Here a nanobody is being fitted to the HicB family antitoxin of a type II toxin-antitoxin system from Streptococcus, a protein whose family neutralizes a partner toxin. The sequence shown may be one domain of it.

Target sequence: MVSVEKVYYPAYVIQDSEGGYKAYLPDFGNDCIASSNNLQETVKGAREALHTCIFKHAQQGNKLPKPYTGTPLTTGLLVEIDVWLEPIIDRANMQAVNKNTTAPRWLIRLAEEKGINFSEVLQAALKQELGITNYIPRAIFDDEDSKGE

Starting nanobody sequence: QVQLVESGGGLVQAGDSLRVSCAGSGFFSDMLSLGWFRQAPGKEREFVASIDLFGRTKYADSVRGRFTISRDNAESMMYLQMNSLKPEDTAVYYCAATDDGSFSGSSGSSKTYWGQGTQVTVSS

Folding the sequences together gives this model.
Amino acid sequence: MVSVEKVYYPAYVIQDSEGGYKAYLPDFGNDCIASSNNLQETVKGAREALHTCIFKHAQQGNKLPKPYTGTPLTTGLLVEIDVWLEPIIDRANMQAVNKNTTAPRWLIRLAEEKGINFSEVLQAALKQELGITNYIPRAIFDDEDSKGE
Amino acid sequence: QVQLVESGGGLVQAGDSLRVSCAGSGFFSDMLSLGWFRQAPGKEREFVASIDLFGRTKYADSVRGRFTISRDNAESMMYLQMNSLKPEDTAVYYCAATDDGSFSGSSGSSKTYWGQGTQVTVSS
Repeated sequence: MVSVEKVYYPAYVIQDSEGGYKAYLPDFGNDCIASSNNLQETVKGAREALHTCIFKHAQQGNKLPKPYTGTPLTTGLLVEIDVWLEPIIDRANMQAVNKNTTAPRWLIRLAEEKGINFSEVLQAALKQELGITNYIPRAIFDDEDSKGE
Repeated sequence: QVQLVESGGGLVQAGDSLRVSCAGSGFFSDMLSLGWFRQAPGKEREFVASIDLFGRTKYADSVRGRFTISRDNAESMMYLQMNSLKPEDTAVYYCAATDDGSFSGSSGSSKTYWGQGTQVTVSS
């Protein structure tokens, strides 16, 4: 059974003097902000922004920040946004591509008789040749404690 | 629509302390990031310190350990406490506020607001 991590990232929603709303995601940069004149739409926008920012971080090979746990200087509304990280990261990092290859007929026949999954064997062999033990890093967060031993 | 006014600059001697203040209006207390920049004569404006809505601070290496930034959202104020001042700290100090943590003022959805500056002079 694959372990699936569900994490929560805070969003802080602040109402401006014009009656509109802005949502700030302290764990992500300037590109991860939502705004709307409606609170419900602002929270929905914050969720969409969070998913997009996680996807972009993973696509760029950047580690994700740990969720903010401090006390902000604002009295804005805290909304904890739950997210399943692995589906997002899998989409960003594991885009499969076709690679046409050939092998001797006797080898292909034996592999087929044993029910070998060529894609899985190819990936495992490539990881071994590259010295990679896991294509998706075990440490999803930007954490100095992620020494893998 | 944010207006920023610096105060508290002046002439001090090396080794002294000085606190400069930035009073903001409008949406100042709701701006994601507040910061201080400085510009010496004939030089480019340089980053000094910043503080965001979550209390996270950043400092230029040249001032780390000597300067402390703080914000008081209830009073719409930001402060820079400058200790152990050196002659090379002599500059016009500008406060800045931005909606997204970037002080570049780049085109797009973000805008940076600047004050008019306050002169800090440190004599040896």

Residues are numbered sequentially along each chain. Every structure and every binding effect described here is computed from models; none has been tested at the bench.

In the starting model, all three CDR loops of the nanobody meet strands and loops of the target. In CDR1, F27 rests on target S17, D30 on I14 and L32 on Y24. In CDR2, F54 spreads over target Y12, Y24, P26, Y68 and P72. Beside it, the backbone of L53 hydrogen-bonds to the backbone of target L73, and the side chain of R56 hydrogen-bonds to the backbone of P26. Framework residue R71 also touches L73. In CDR3, D99 forms a salt bridge with target K22. This design is the first parent sequence.

The first candidate carries G55V/G101F. G55, in CDR2, only grazes target L73, and G101, in CDR3, only grazes N30. True or false: compared with the parent sequence, G55V/G101F changes binding to the target very little.

False; predicted binding improves. V55 now rests on L73, while F101 covers P26, G29, N30 and I33, and its backbone hydrogen-bonds to N30. Glycine has no side chain, so the likely gain is new nonpolar surface, though the two mutations are not separated. This candidate becomes the parent sequence.

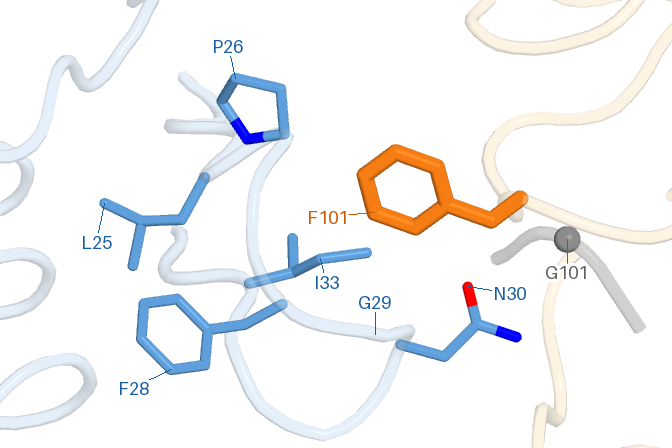
Close-up of G101F, with the old side chain in gray, the new one in orange and target residues L25, P26, F28, G29, N30 and I33 in blue. Here and below, any dashes link polar atoms that lie close in one sampled model; the description keeps to bonds found in a majority of the models.

The next candidate combines F27Y/L32M/D99E. In the parent sequence, F27 touches target D16 and S17, L32 touches Y24, and D99 pairs with K22. Report the expected binding outcome of F27Y/L32M/D99E relative to the parent sequence.

Likely much improved. Y27 stays on S17 and M32 stays on Y24. The larger change is at E99, whose side chain hydrogen-bonds to both the backbone and the side chain of S17 and lies against K22, while its backbone hydrogen-bonds to Y24. Glutamate keeps the negative charge on a longer side chain, which may explain the extra reach, but the three mutations share the credit. All three carry forward.

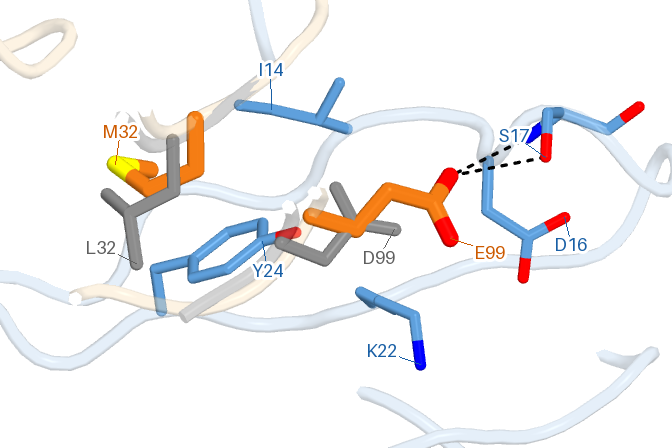
Close-up of D99E and L32M, with target residues I14, D16, S17, K22 and Y24.

Now consider R56H/D100Y. The R56 side chain hydrogen-bonds to the backbone of target P26, and D100, in CDR3, sits on N30. Tell me if R56H/D100Y compromises binding.

No, binding is predicted to stay about the same. H56 has no steady contact with the target, while Y100 touches I33 as well as N30. Perhaps the larger aromatic side chain at 100 offsets the lost hydrogen bond at 56. The parent sequence stays as it was.

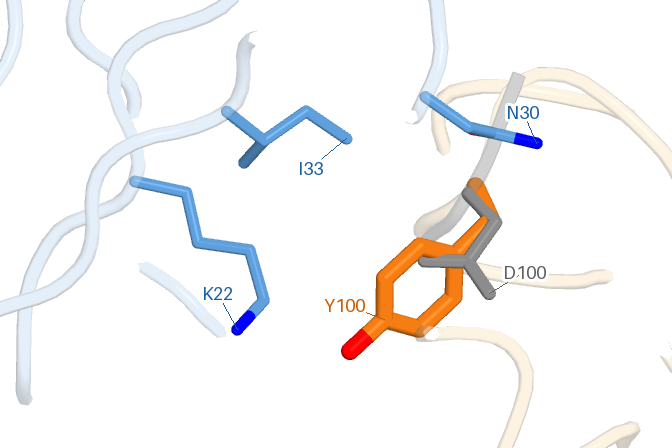
Close-up of D100Y, with target residues K22, N30 and I33.

E99G/S104A/Y113R alters three CDR3 positions. E99 holds S17, K22 and Y24 as described, whereas S104 and Y113 merely brush N30 and S17. True or false: compared with the parent sequence, E99G/S104A/Y113R changes binding to the target very little.

False; binding is predicted to deteriorate. G99 keeps only the backbone hydrogen bond to Y24, and neither A104 nor R113 makes a steady contact. Nearby, S102 loses its hydrogen bond to N30. The likeliest reason is the loss of the charged, hydrogen-bonding side chain at 99, though the other mutations may contribute. The parent sequence is kept.

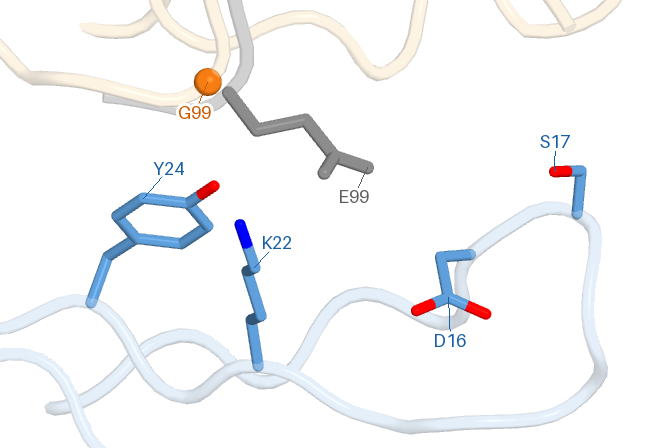
Close-up of E99G, with target residues D16, S17, K22 and Y24.

L53F/R56D changes two CDR2 neighbors. L53 hydrogen-bonds through its backbone to the backbone of target L73 and rests on T74; the R56 side chain hydrogen-bonds to the backbone of P26. Report the expected binding outcome of L53F/R56D relative to the parent sequence.

Likely severely impaired. The model doesn't settle on a trustworthy placement, so there are no reliable new contacts to explain the drop. Phenylalanine is bulkier than leucine and aspartate reverses arginine's charge; either could be at fault. The parent sequence is unchanged.

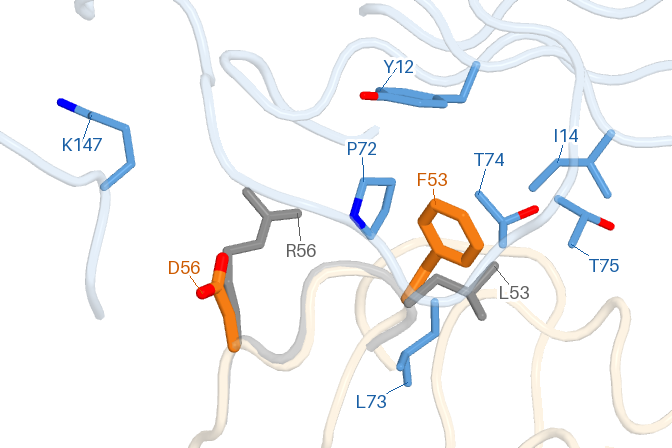
Close-up of L53F and R56D, the variant laid onto the earlier design's pose, with target residues Y12, I14, P72, L73, T74, T75 and K147.

L53R/F54P affects the same loop. L53 has the contacts just described, and F54 covers target Y12, P26, Y68 and P72. Tell me if L53R/F54P compromises binding.

Yes, severely, according to the prediction. Again the binding pose is unreliable, so contacts can't settle the cause. Proline does lack the aromatic ring that F54 lays across this patch, which may matter, but L53R changes at the same time. The parent sequence remains in place.

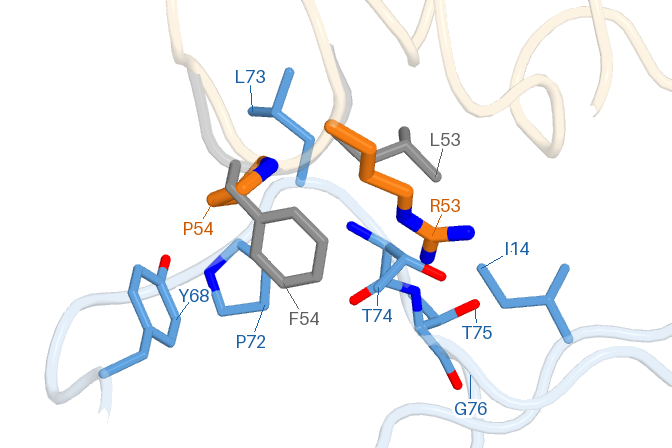
Close-up of F54P and L53R, the variant laid onto the earlier design's pose, with target residues I14, Y68, P72, L73, T74, T75 and G76.

Y27F/F101H/S106P spans CDR1 and CDR3. Y27 touches target S17; F101 reaches Y24, L25, P26, G29, N30 and I33, with a backbone hydrogen bond to N30; S106 just grazes N30. True or false: compared with the parent sequence, Y27F/F101H/S106P changes binding to the target very little.

False; predicted binding deteriorates. F27 stays on S17, and H101 keeps much of its neighborhood, even adding a side-chain hydrogen bond to the backbone of L25, but it leaves P26. P106 has no steady contact. Histidine is more polar than phenylalanine, which may suit this partly nonpolar pocket less well, though the mutations can't be separated. The parent sequence stands.

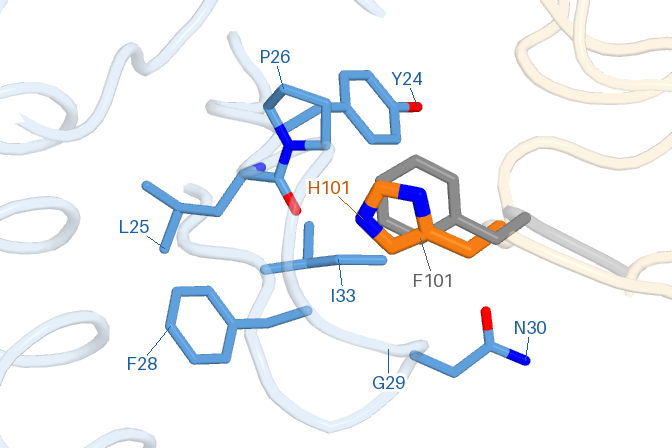
Close-up of F101H, with target residues Y24, L25, P26, F28, G29, N30 and I33.

F54L/D100T/S104A starts from F54 on target Y12, P26, Y68 and P72, D100 on N30, and S104 barely reaching N30. Report the expected binding outcome of F54L/D100T/S104A relative to the parent sequence.

Likely severely impaired. No dependable pose emerges, so the model can't show which contacts fail. Leucine is nonpolar like phenylalanine but has no ring, a possible weakness among aromatic and proline neighbors. The parent sequence is retained.

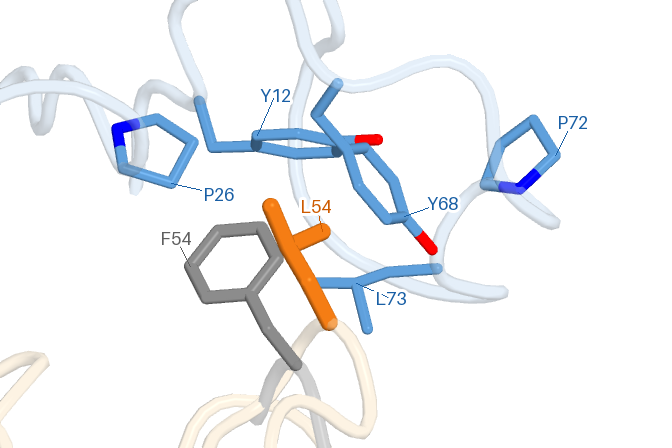
Close-up of F54L, with target residues Y12, P26, Y68, P72 and L73.

F54L returns with a different companion in F54L/D100E. The old contacts are the same: F54 on target Y12, P26, Y68 and P72, and D100 on N30. Tell me if F54L/D100E compromises binding.

Yes, by a large margin in the prediction. This time the interface can be read: L54 keeps P26 and Y68 but loses Y12 and P72, while E100 stays on N30. The smaller, ringless side chain at 54 probably covers too little of the patch. The parent sequence doesn't change.

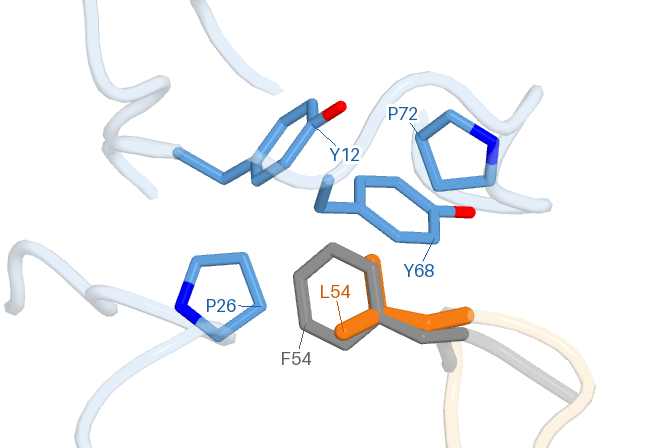
Close-up of F54L, with target residues Y12, P26, Y68 and P72.

D30N/S102N places asparagine at two positions. D30, in CDR1, rests on target I14, and S102, in CDR3, hydrogen-bonds to N30. True or false: compared with the parent sequence, D30N/S102N changes binding to the target very little.

False; binding is predicted to improve. N30 of the nanobody stays on I14 and adds a side-chain hydrogen bond to the backbone of Q15. N102 keeps the hydrogen bond to target N30, and Y113 gains one to S17. The added hydrogen bonds are a plausible reason, without showing which mutation matters more. This candidate becomes the new parent sequence.

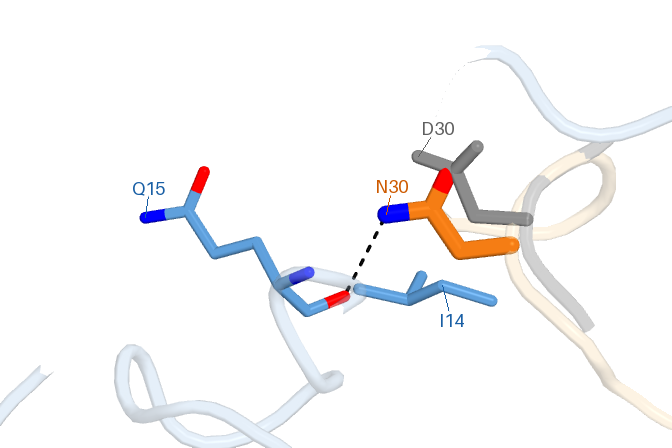
Close-up of D30N, with target residues I14 and Q15.

Y27H/F101A/N102D follows. Y27 touches target D16 and S17, F101 covers Y24, P26, G29, N30 and I33, and N102 hydrogen-bonds to N30. Report the expected binding outcome of Y27H/F101A/N102D relative to the parent sequence.

Likely impaired. H27 keeps only S17, and D102 still hydrogen-bonds to N30. A101 retains the backbone hydrogen bond to N30 but touches nothing else, and D100 loses its contact there. The shrunken side chain at 101 is the most visible loss, though not an isolated one. The parent sequence holds.

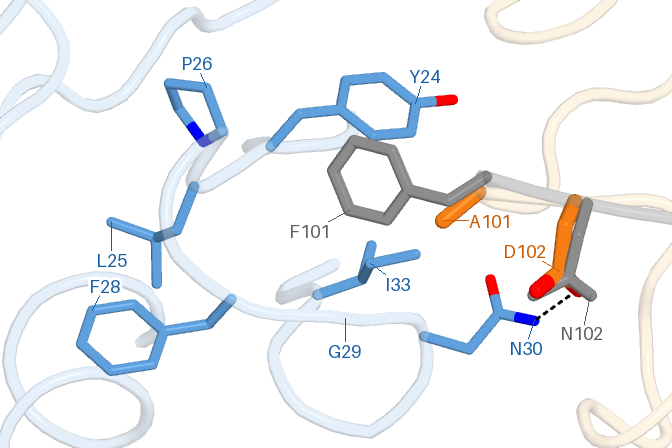
Close-up of F101A and N102D, with target residues Y24, L25, P26, F28, G29, N30 and I33.

D52E/L53R/R56F rewrites much of CDR2. D52 hardly meets target L73, L53 is bound to L73 through its backbone and rests on T74, and R56 hydrogen-bonds to the backbone of P26. Tell me if D52E/L53R/R56F compromises binding.

Yes, the predicted loss is large. The pose is not reliable, so the contacts leave the result unexplained. Arginine brings charge and length where leucine was compact and nonpolar, a possible but unproven cause. The parent sequence is kept.

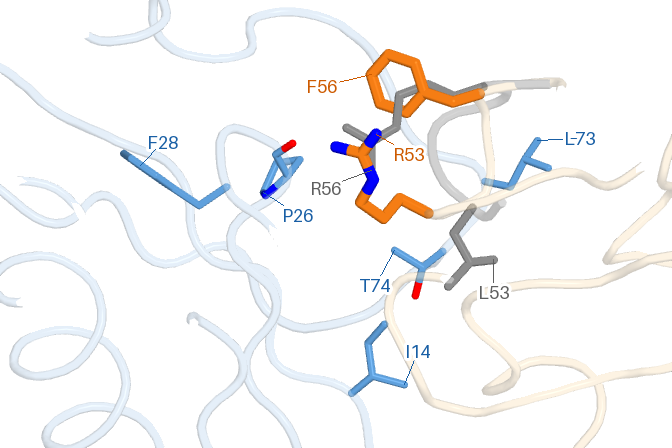
Close-up of L53R and R56F, the variant laid onto the earlier design's pose, with target residues I14, P26, F28, L73 and T74.

F54L/S107L pairs the familiar F54, on target Y12, P26, Y68 and P72, with S107, a CDR3 residue that has no steady contact. True or false: compared with the parent sequence, F54L/S107L changes binding to the target very little.

False; binding is predicted to deteriorate. L54 again holds only P26 and Y68, and L107 still has no steady contact. Because position 107 stays away from the target, the reduced coverage at 54 is the likelier reason. The parent sequence is unchanged.

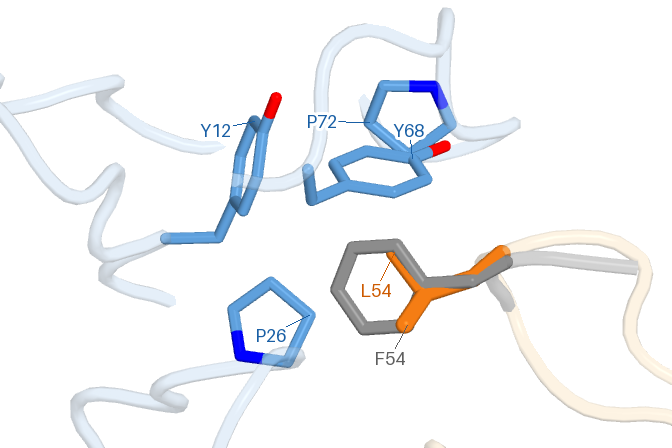
Close-up of F54L, with target residues Y12, P26, Y68 and P72.

In L53Y/E99I/S107A, L53 starts with its backbone link to target L73 and its contact with T74, E99 with its hydrogen bonds to S17 and Y24 and its contact with K22, and S107 with nothing steady. Report the expected binding outcome of L53Y/E99I/S107A relative to the parent sequence.

Likely severely impaired. The model offers no trustworthy pose, so the new contacts are unknown. Isoleucine can't supply the negative charge that E99 holds near K22, which may contribute alongside L53Y. The parent sequence remains.

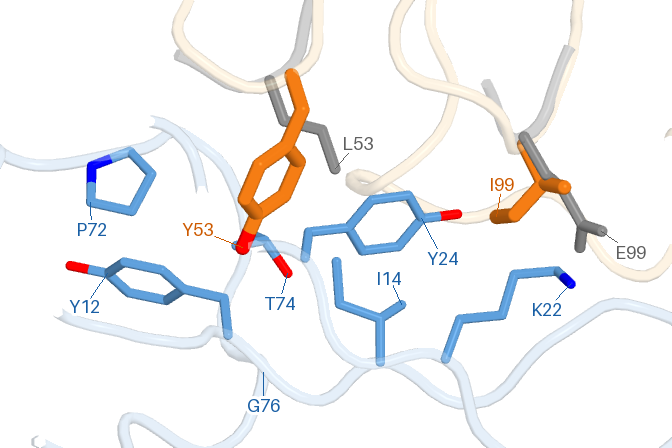
Close-up of E99I and L53Y, the variant laid onto the earlier design's pose, with target residues Y12, I14, K22, Y24, P72, T74 and G76.

M32L/V55G restores two residues of the starting design. M32 sits on target Y24 and V55 on L73. Tell me if M32L/V55G compromises binding.

Yes, and the predicted drop is large. L32 still touches Y24, but G55 only skims L73; nanobody N73 gains a hydrogen bond to the backbone of L73. Losing the valine side chain is the clearest deficit, though M32L may also contribute. The parent sequence stays.

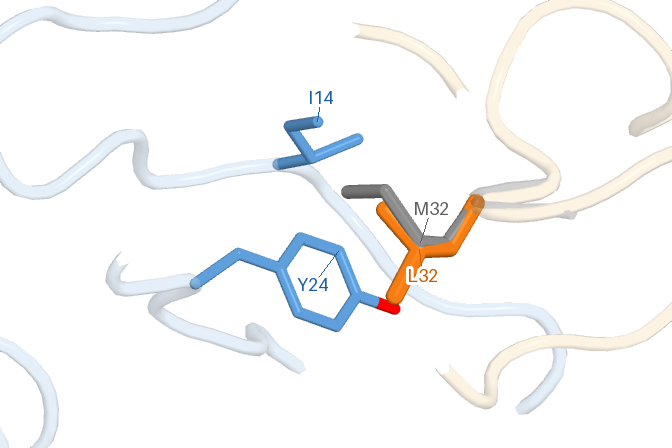
Close-up of M32L, with target residues I14 and Y24.

F54H/D100R begins with F54 on target Y12, P26, Y68 and P72, and D100 on N30. True or false: compared with the parent sequence, F54H/D100R changes binding to the target very little.

False; predicted binding deteriorates sharply. H54 hydrogen-bonds to Y12 and D27 and keeps Y12, P26 and Y68, but loses P72; R100 stays on N30. The whole pose shifts, and E99 loses its hydrogen bonds to S17. The new polar contacts at 54 probably don't repay those losses. The parent sequence is retained.

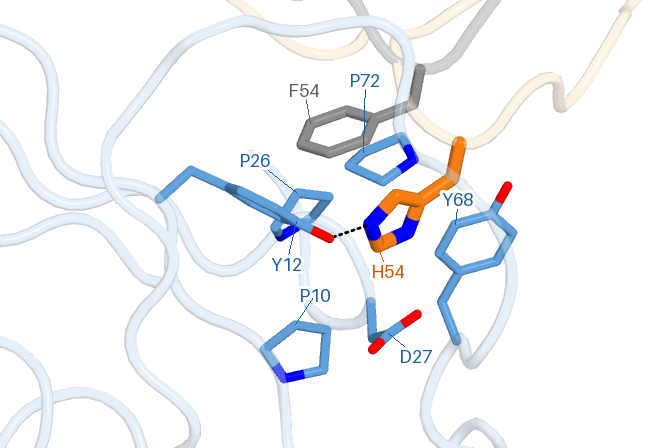
Close-up of F54H, with target residues P10, Y12, P26, D27, Y68 and P72.

M31F/D100E/S109T touches quieter ground. M31, in CDR1, and S109, in CDR3, have no steady contact, and D100 rests on target N30. Report the expected binding outcome of M31F/D100E/S109T relative to the parent sequence.

Likely comparable. F31 and T109 still make no steady contact, E100 stays on N30, and Y27 gains a hydrogen bond to the backbone of Q15. E100 keeps the negative charge of D100, consistent with little change. The parent sequence is not replaced.

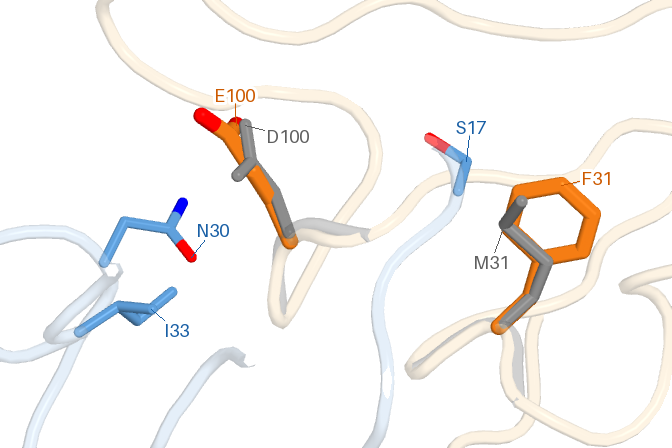
Close-up of D100E and M31F, with target residues S17, N30 and I33.

The overall best is therefore the D30N/S102N candidate, which also carries F27Y, L32M, G55V, D99E and G101F. Its binding is predicted to be far better than that of the starting design.

Final nanobody sequence: QVQLVESGGGLVQAGDSLRVSCAGSGYFSNMMSLGWFRQAPGKEREFVASIDLFVRTKYADSVRGRFTISRDNAESMMYLQMNSLKPEDTAVYYCAATEDFNFSGSSGSSKTYWGQGTQVTVSS

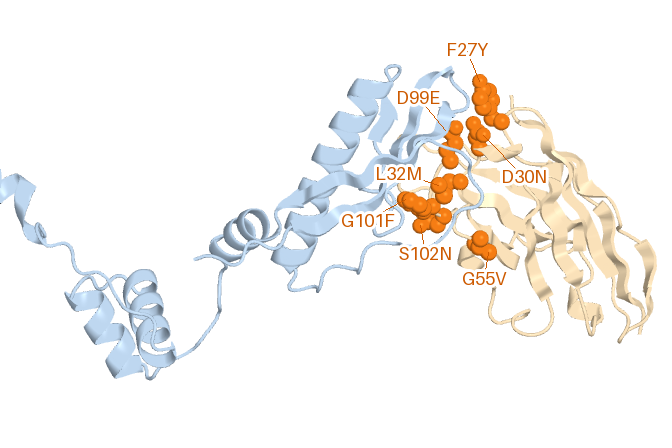
The whole final complex, with the target in pale blue, the nanobody in pale orange and the side chains that differ from the start as orange spheres.

What, then, does this target want from a binder? The predictions favor a broad aromatic side chain at 54, set against target Y12, P26, Y68 and P72; leucine, histidine and proline all accompany losses there. They favor leucine at 53, next to L73 and T74, since phenylalanine, tyrosine and arginine each appear in sharply weakened candidates, though never alone. Valine at 55 gives L73 a nonpolar partner that glycine can't.

In CDR3, a long acidic side chain at 99 suits S17 and K22, and phenylalanine at 101 fills the surface around P26, N30 and I33 better than glycine, alanine or histidine appears to. In CDR1, tyrosine at 27, asparagine at 30 and methionine at 32 belong to the best design, but their separate contributions are unresolved, as is that of asparagine at 102.

Position 100 seems to tolerate tyrosine or glutamate, and the hydrogen bond from R56 may be dispensable, since R56H/D100Y holds level. What the predictions advise against is shrinking 54 or 101, stripping the acid from 99, or disturbing 53.